User: The target is the gamma-butyrobetaine hydroxylase-like N-terminal domain-containing protein from the Terrabacteria group.

Target sequence: MMSPRMPTPVEVGSIVGKTFRITWSDGHRSTCSWKALRLACPCAHCRGEWADGRTVDPSSIREDVHPMRIERVGAYALQPTWWDGHNTGLYTFHMLRFELCECAECTAARSARAAR

Starting antibody Fv (chains H: and L:, each numbered sequentially; target residues go unprefixed): VH: QVQLLESGGKLVKPGGSLRLSCAASGFTFRFYDMIWIRQAPGKGLEWISYIDNFGDYTIYADSLMGRFTISRDNAKNSLYLQMNSLRTEDTAVYYCARLDNREGDVIYPHQYIDHWGQGTLVTVSS VL: DIVMTQSPLSLPVTPGEPASISCRSSQSLLYGNIYNLLEWYLQKPGQSPQLLIYLASTRFSGVPDRFSGSGSGTDFTLKISRVEAEDAGVYYCMQSLKDPRTFGGGTKVEIK

Predicted complex (target, then binder):
């Protein structure tokens, strides 16, 4: 079969609740808790690309962390602004669809890859 | 031309059941969270139930005591309220309403009711 | 539950005069230190409610600029700079910070 095109978001579930849910063009519905999304922030500061080598400390992120808004960036990413004002992370569609989805299927697939 | 049309309101006896429907048109229904609000005759407004755009997450007012169920069918552009064990205090006009939280490509957590249906009257009386 | 208290309960107004309606919440409606999650709705006689103001002070599309909202935290005000005949009805504030979302008791504006 031909290689699939990169999935794009077709529909974003309401962000009022506890999880970030997206229906993708490949038919998959991804889900990610807000805390997991915040902990995975890809910006330079959160990934420890600063001189002090820091990464996001899981204990410093409240369980009830939530975005104040989410913006689409171009054709490739979403950018949350968190309730504390943090907004420097661009979450690519690849990251959201394949790396951060916490559904059982996606979790099992990542676990299988890691065991190799 | 956003339209929300409630139907199914009628006279029922206490203890009875009734299903309300809300037909949506003029917008992409599956993008919007929806709510039911009621207004007893001569009284104020009372929020009663919420359902998110995917239909996965629902919230109910505690006063309903588990007697009502909100649901939606996005393929049919329809919102529903199943009401069981009806009481005289459930007599009210029932409105379906649309919640909005988007501006262009930006999604916000805050929501406001940008459109209300015309309402359907439910009367619970012996 | 967040209790919403409106005053006055009834407000007779001469056309062309200003009107002011107060809404107080039992706890702060401030979300994220930025957004006051307070709306104003108008229910004209025989009609469904309609949105006037959201986020305490933002006019909804199509709402005349004689309507303005102000306030923060627990105290909010809706003002009509010059009341017109079509402004008659019952005005409700509503908080959307916490479920159950709750309405104020309403303020009936009468044109007399």
């Amino acid at each position: 079969m031909m290689s699939p095109r990169m999935p794009t978001p077709v529909e974003v579930g309401s962000i009022v609740g506890k999880t970030f849910r997206i229906t993708w063009s490949d038919g998959h519905r991804s889900t990610c808790s807000w805390k997991a999304l915040r902990l995975a922030c890809p910006c330079a500061h959160c990934r420890g690309e600063w001189a002090d080598g820091r990464t996001v400390d899981p204990s410093s992120i409240r369980e009830d962390v939530h975005p104040m808004r989410i913006e689409r960036v171009g054709a490739y990413a979403l950018q949350p602004t968190w309730w504390d004002g943090h907004n420097t992370g661009l979450y690519t569609f690849h990251m959201l669809r394949f790396e951060l989805c916490e559904c059982a299927e996606c979790t099992a697939a990542r676990s299988a890859r890691a065991a190799r | 031309q956003v339209q929300l049309l409630e139907s199914g309101g009628k006279l029922v006896k206490p203890g009875g059941s009734l299903r309300l429907s809300c037909a949506a048109s003029g917008f992409t229904f599956r993008f919007y969270d929806m709510i039911w609000i009621r207004q007893a005759p001569g009284k104020g407004l009372e929020w009663i139930s919420y359902i998110d755009n995917f239909g996965d997450y629902t919230i109910y007012a505690d006063s309903l005591m588990g007697r009502f169920t909100i649901s939606r069918d996005n393929a049919k552009n329809s919102l529903y309220l199943q009401m069981n064990s009806l009481r005289t205090e459930d007599t009210a006009v029932y409105y379906c309403a649309r919640l909005d939280n988007r501006e262009g490509d930006v999604i916000y957590p805050h929501q406001y009711i940008d459109h209300w249906g015309q309402g359907t009257l439910v009367t619970v009386s012996s | 539950d967040i209790v919403m208290t409106q005053s006055p309960l009834s407000l007779p107004v001469t056309p062309g005069e200003p009107a002011s309606i107060s809404c107080r919440s039992s706890q702060s409606l401030l979300y994220g230190n930025i957004y006051n999650l307070l709306e104003w709705y108008l229910q004209k006689p025989g009609q469904s409610p309609q949105l006037l103001i959201y986020l305490a002070s933002t006019r909804f599309s199509g709402v005349p600029d004689r309507f303005s909202g102000s306030g923060s935290g627990t105290d909010f005000t809706l003002k009509i700079s010059r009341v017109e005949a079509e402004d008659a009805g019952v005005y409700y504030c509503m908080q959307s910070l916490k479920d159950p979302r709750t309405f104020g008791g309403g303020t009936k504006v009468e044109i007399k």

Reply: All structures and binding effects here are computed, not measured.

User: I need a binder at least as good as the starting incumbent. Does H:asparagine 101 to tryptophan with H:tyrosine 108 to glutamate clear that bar?

Reply: Yes, it is predicted to match it. In CDR-H3, H:Trp101 rests against Gly13 and Ser14, where asparagine had no stable contact, and H:Glu108 trades packing on Arg69 for a salt bridge. These contacts bring no net gain, so the incumbent stays.

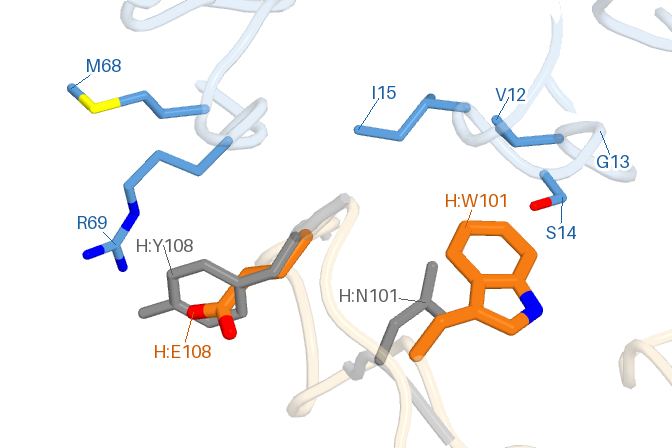
H:Asn101 to Trp and H:Tyr108 to Glu near Gly13, Ser14 and Arg69, with old side chains gray, new ones orange and target residues blue. These views use one predicted model apiece and draw its polar contacts as dashes; some don't hold up in repeat predictions, and the text doesn't count them.

User: Does H:asparagine 53 to glutamate with L:isoleucine 34 to phenylalanine favor binding?

Reply: It strongly disfavors predicted binding, leaving no reliable placement. H:Asn53 in CDR-H2 hydrogen-bonds to the backbone of Val12 and Ser14, and L:Ile34 in CDR-L1 touches Met68. Either larger replacement might not fit.

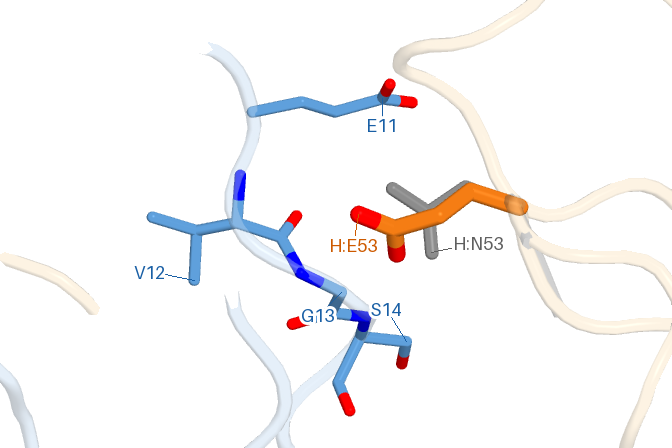
H:Asn53 to Glu near Val12 and Ser14, overlaid on the earlier pose.

User: Does H:arginine 30 to tyrosine with H:arginine 102 to tyrosine improve affinity?

Reply: No, predicted affinity drops sharply, and the binding position becomes uncertain. The variant removes both the salt bridge from H:Arg30 in CDR-H1 to Glu11 and the arginine that bonds to Val12's backbone. Either could matter.

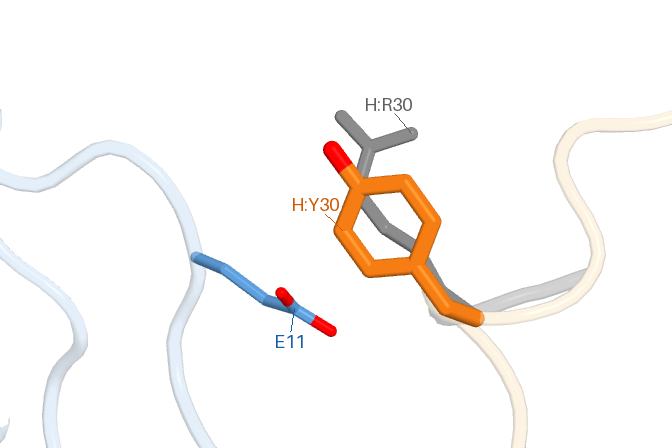
H:Arg30 to Tyr beside Glu11, overlaid on the earlier pose.

User: Say what H:phenylalanine 54 to lysine does to the interaction.

Reply: It greatly loosens the modelled interaction, and no dependable complex emerges. The ring lies against Glu11, Val12, Gly13, Arg21 and Arg29. Lysine probably fails to cover that surface and brings positive charge near the arginines.

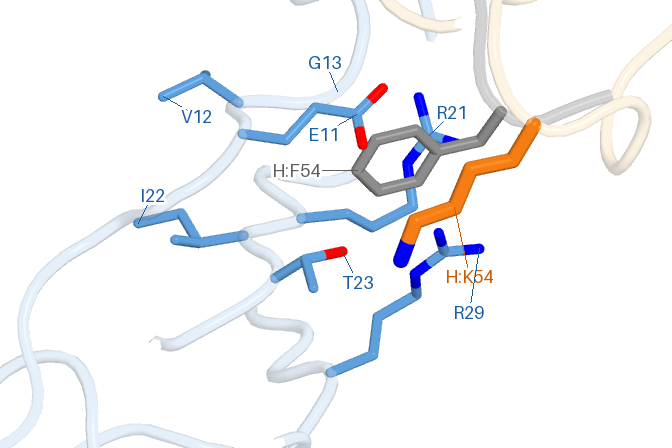
H:Phe54 to Lys near Val12, Arg21 and Arg29, overlaid on the earlier pose.

User: Will H:tyrosine 50 to alanine with L:tyrosine 35 to histidine let the binder engage more strongly?

Reply: No, far less strongly in the prediction, with no trustworthy placement. H:Tyr50 hydrogen-bonds to Ser14, which alanine's side chain cannot do. L:Tyr35 only grazes Met68 and Arg69, though it may support neighboring loops.

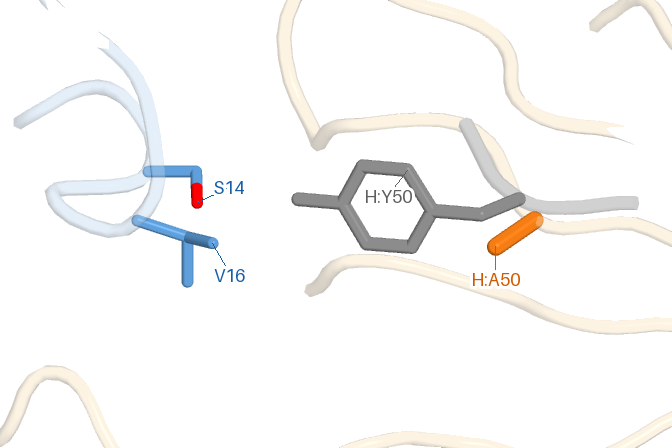
H:Tyr50 to Ala near Ser14 and Val16.

User: Does H:aspartate 52 to isoleucine with L:glycine 32 to aspartate do anything to binding?

Reply: Yes, it severely weakens predicted binding, and the geometry is unresolved. Isoleucine cannot keep aspartate's salt bridge to Arg21. L:Gly32 just brushes Met68 and Trp83, greasy neighbors that may dislike an added charge.

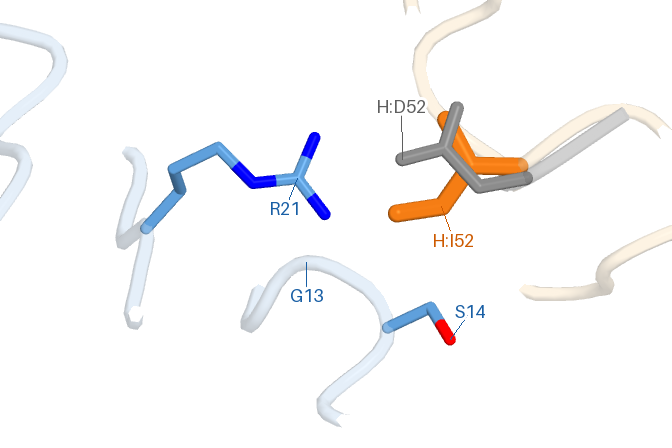
H:Asp52 to Ile beside Arg21, overlaid on the earlier pose.

User: Is H:arginine 30 to serine with L:glycine 32 to tyrosine at least as good as the incumbent?

Reply: Yes, it is predicted to surpass it and becomes the incumbent. H:Ser30 holds Glu11 by a hydrogen bond instead of a salt bridge, while L:Tyr32 settles against Met68 and Trp83. Covering that hydrophobic patch plausibly helps, though neither replacement is isolated.

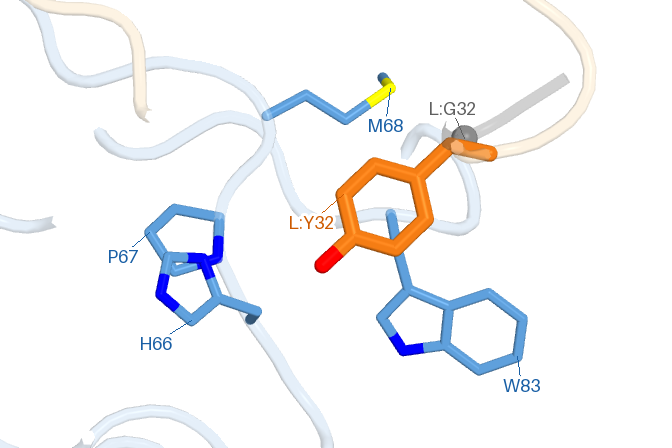
L:Gly32 to Tyr beside Met68 and Trp83.

User: Does H:phenylalanine 54 to lysine with L:tyrosine 35 to lysine favor binding or disfavor it?

Reply: It heavily disfavors computed binding, again without a credible complex. Losing the ring beside Arg21 and Arg29 was damaging alone, so this says little about L:Tyr35, at the fringe of Met68 and Arg69.

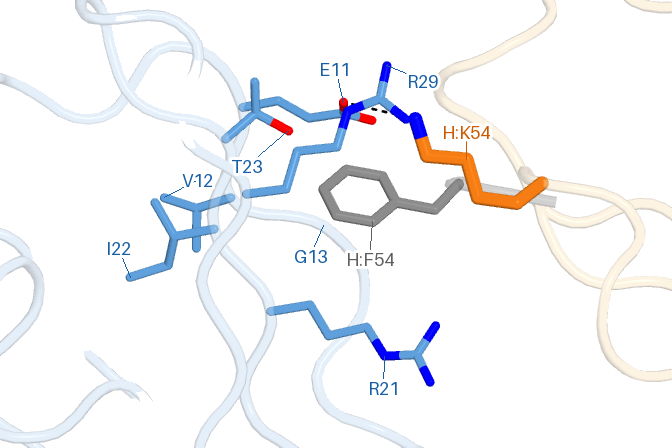
H:Phe54 to Lys near Val12, Arg21 and Arg29.

User: Does affinity improve with H:serine 30 to threonine and H:phenylalanine 54 to tyrosine?

Reply: No, predicted affinity falls steeply. H:Thr30 keeps the bond to Glu11. H:Tyr54 loses packing on Val12 but gains hydrogen bonds to Thr23 and the backbone of Glu11, Gly13 and Thr23. These contacts do not explain so large a drop.

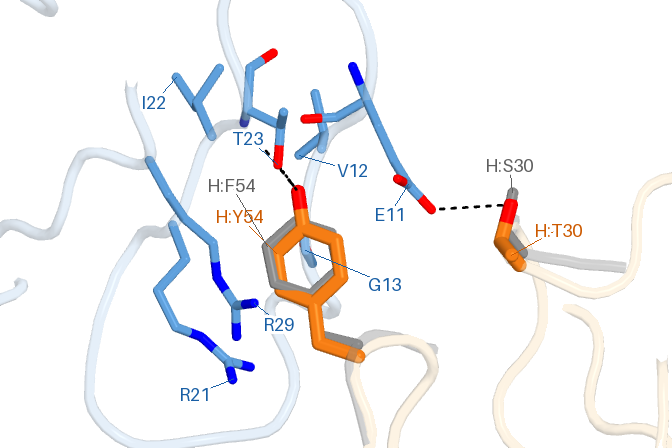
H:Phe54 to Tyr and H:Ser30 to Thr near Glu11, Val12 and Thr23.

User: What does H:proline 109 to alanine do to the interaction?

Reply: It tightens the modelled interaction, making this the incumbent. Proline touched Ile15, His66 and Met68 but has no backbone NH to donate. Alanine stays against Met68 and forms a backbone-to-backbone hydrogen bond with it, the likely source of the gain.

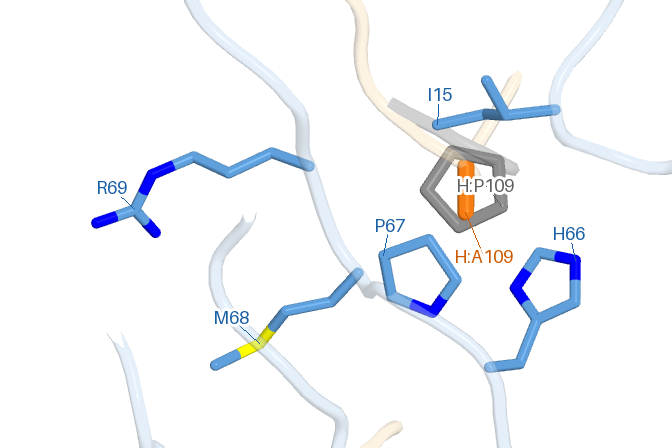
H:Pro109 to Ala near Ile15, His66 and Met68.

User: Will H:phenylalanine 54 to tyrosine with L:tyrosine 32 to phenylalanine make it engage more strongly?

Reply: No, about as strongly in the prediction, so the incumbent stays. H:Tyr54 makes the same hydrogen bonds as before, now keeping Val12 contact, so tyrosine can be tolerated here. L:Phe32 retains Met68 and Trp83 and adds Pro67, suggesting the hydroxyl is dispensable.

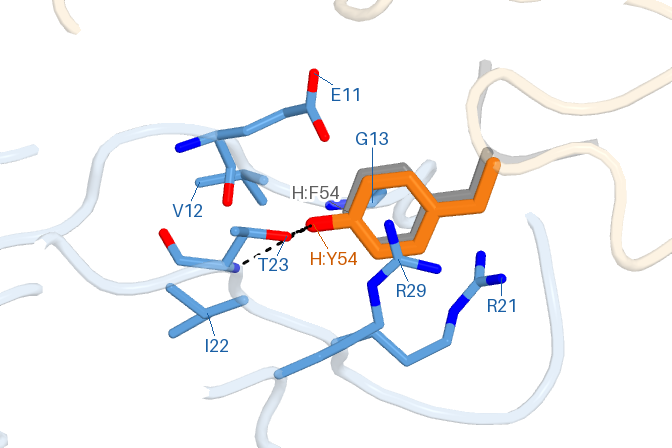
H:Phe54 to Tyr near Glu11, Val12 and Thr23.

User: Does H:phenylalanine 31 to alanine with H:alanine 109 to leucine affect binding at all?

Reply: Not really, it is predicted to be neutral and is not kept. H:Ala31 gives up most packing on Glu11, whose polar partner switches from H:Ser30 to H:Arg102. H:Leu109 preserves the Met68 backbone bond and reaches Ile15, Val16 and His66. Gains and losses may cancel.

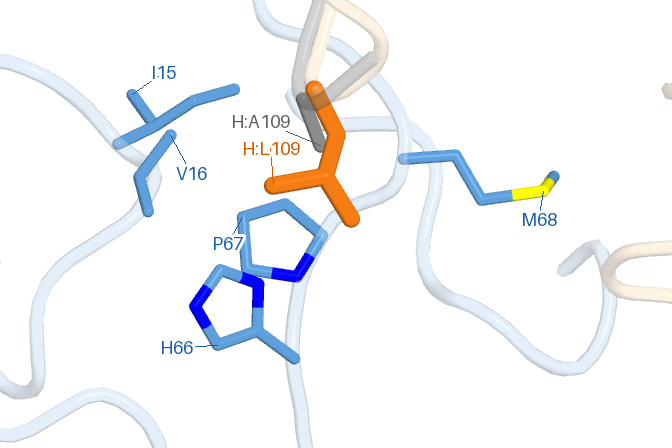
H:Ala109 to Leu near Ile15, Val16 and Met68.

User: Does H:phenylalanine 54 to arginine with H:isoleucine 107 to valine at least match the incumbent?

Reply: No, it is predicted to fall far short. H:Val107 retains isoleucine's packing on Val12 and Ile15 and its backbone bond to Ile70. H:Arg54, however, touches only Arg21, a like charge, while H:Asn53 loses Val12 and Gly13. Position 54 is the likelier cause.

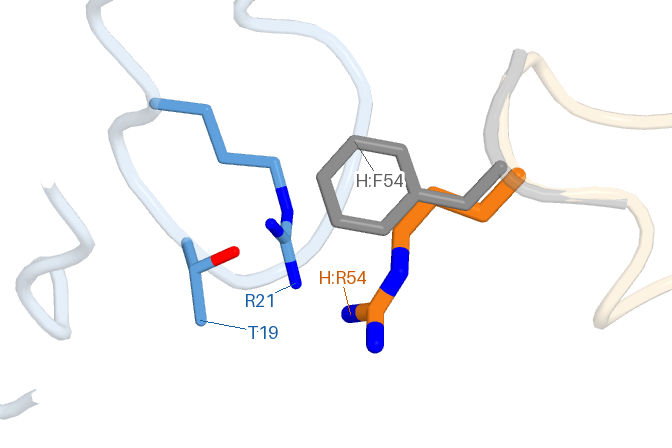
H:Phe54 to Arg near Thr19 and Arg21, with the old binder overlaid on the new pose.

User: Is binding favored by H:phenylalanine 54 to serine?

Reply: No, predicted binding is strongly disfavored. Serine hydrogen-bonds to Arg21 but loses the ring's packing, and H:Asn53 releases Val12's backbone. Serine is uncharged, so repulsion is not the whole story here: the flat aromatic surface itself seems to matter.

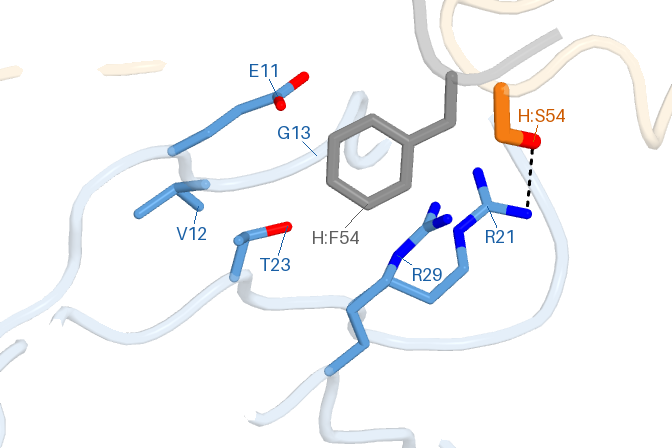
H:Phe54 to Ser near Val12, Arg21 and Arg29.

User: Does H:phenylalanine 31 to serine with H:asparagine 101 to aspartate improve affinity?

Reply: Yes, predicted affinity improves, and this becomes the incumbent. H:Ser31 hydrogen-bonds to Glu11 rather than packing on it, as H:Ser30 lets go. H:Asp101 only skims Ser14. Elsewhere, H:Arg102 gains a salt bridge to Glu11, and L:Tyr31 and L:Tyr32 bond to His66. The benefit may be partly indirect and cannot be assigned to either replacement.

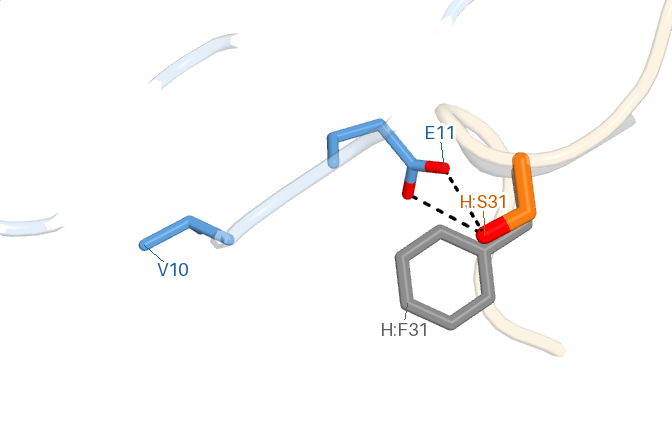
H:Phe31 to Ser beside Val10 and Glu11.

User: Say what L:tyrosine 32 to proline does to the interaction.

Reply: Nothing notable; the modelled interaction holds and the incumbent stays. Proline loses the bonds and packing with His66 but still contacts Met68 and Trp83, suggesting that hydrophobic cover matters more than aromaticity here.

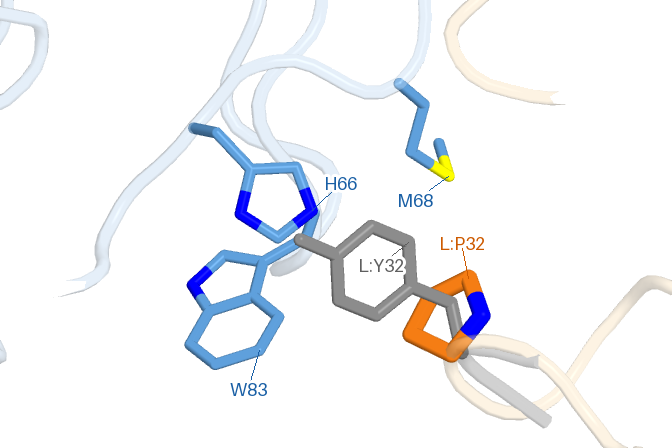
L:Tyr32 to Pro near His66, Met68 and Trp83.

User: Which design is best overall, and what does this target want?

Reply: The best carries H:Ser30, H:Ser31, H:Asp101, H:Ala109 and L:Tyr32. It is predicted to bind far better than the start, with a confidently modelled interface.

Final sequence: VH: QVQLLESGGKLVKPGGSLRLSCAASGFTFSSYDMIWIRQAPGKGLEWISYIDNFGDYTIYADSLMGRFTISRDNAKNSLYLQMNSLRTEDTAVYYCARLDDREGDVIYAHQYIDHWGQGTLVTVSS VL: DIVMTQSPLSLPVTPGEPASISCRSSQSLLYYNIYNLLEWYLQKPGQSPQLLIYLASTRFSGVPDRFSGSGSGTDFTLKISRVEAEDAGVYYCMQSLKDPRTFGGGTKVEIK

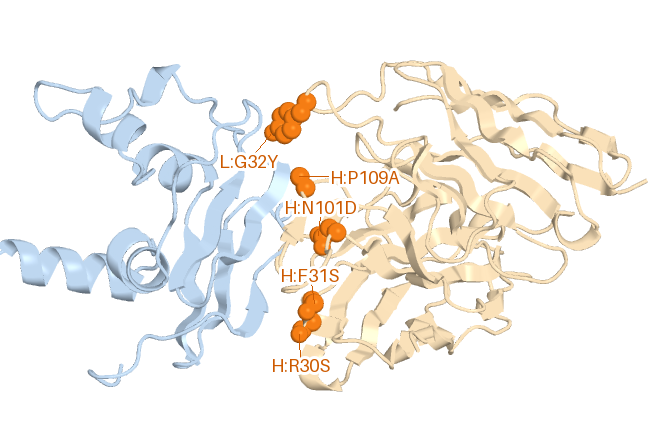
The final complex, with the target pale blue, the binder pale orange and changed side chains as orange spheres.

The predictions favor an aromatic ring at H:54, most reliably phenylalanine, against Glu11 through Gly13, Arg21 and Arg29, with H:Asp52 and H:Asp56 supplying salt bridges to that basic patch. They favor polar partners for Glu11, here H:Ser31 and H:Arg102. CDR-H3 pairs backbones with the target through H:Asp105, H:Ile107 and H:109, where a small residue with a free NH beats proline. L:32 suits a side chain that covers Met68 and Trp83.

Avoid positive or small residues at H:54, and be wary of aspartate at L:32. Keeping H:Tyr50, H:Asp52, H:Asn53 and H:Arg102 looks prudent, although each was replaced only alongside another change. Extra contacts alone do not guarantee better predicted binding.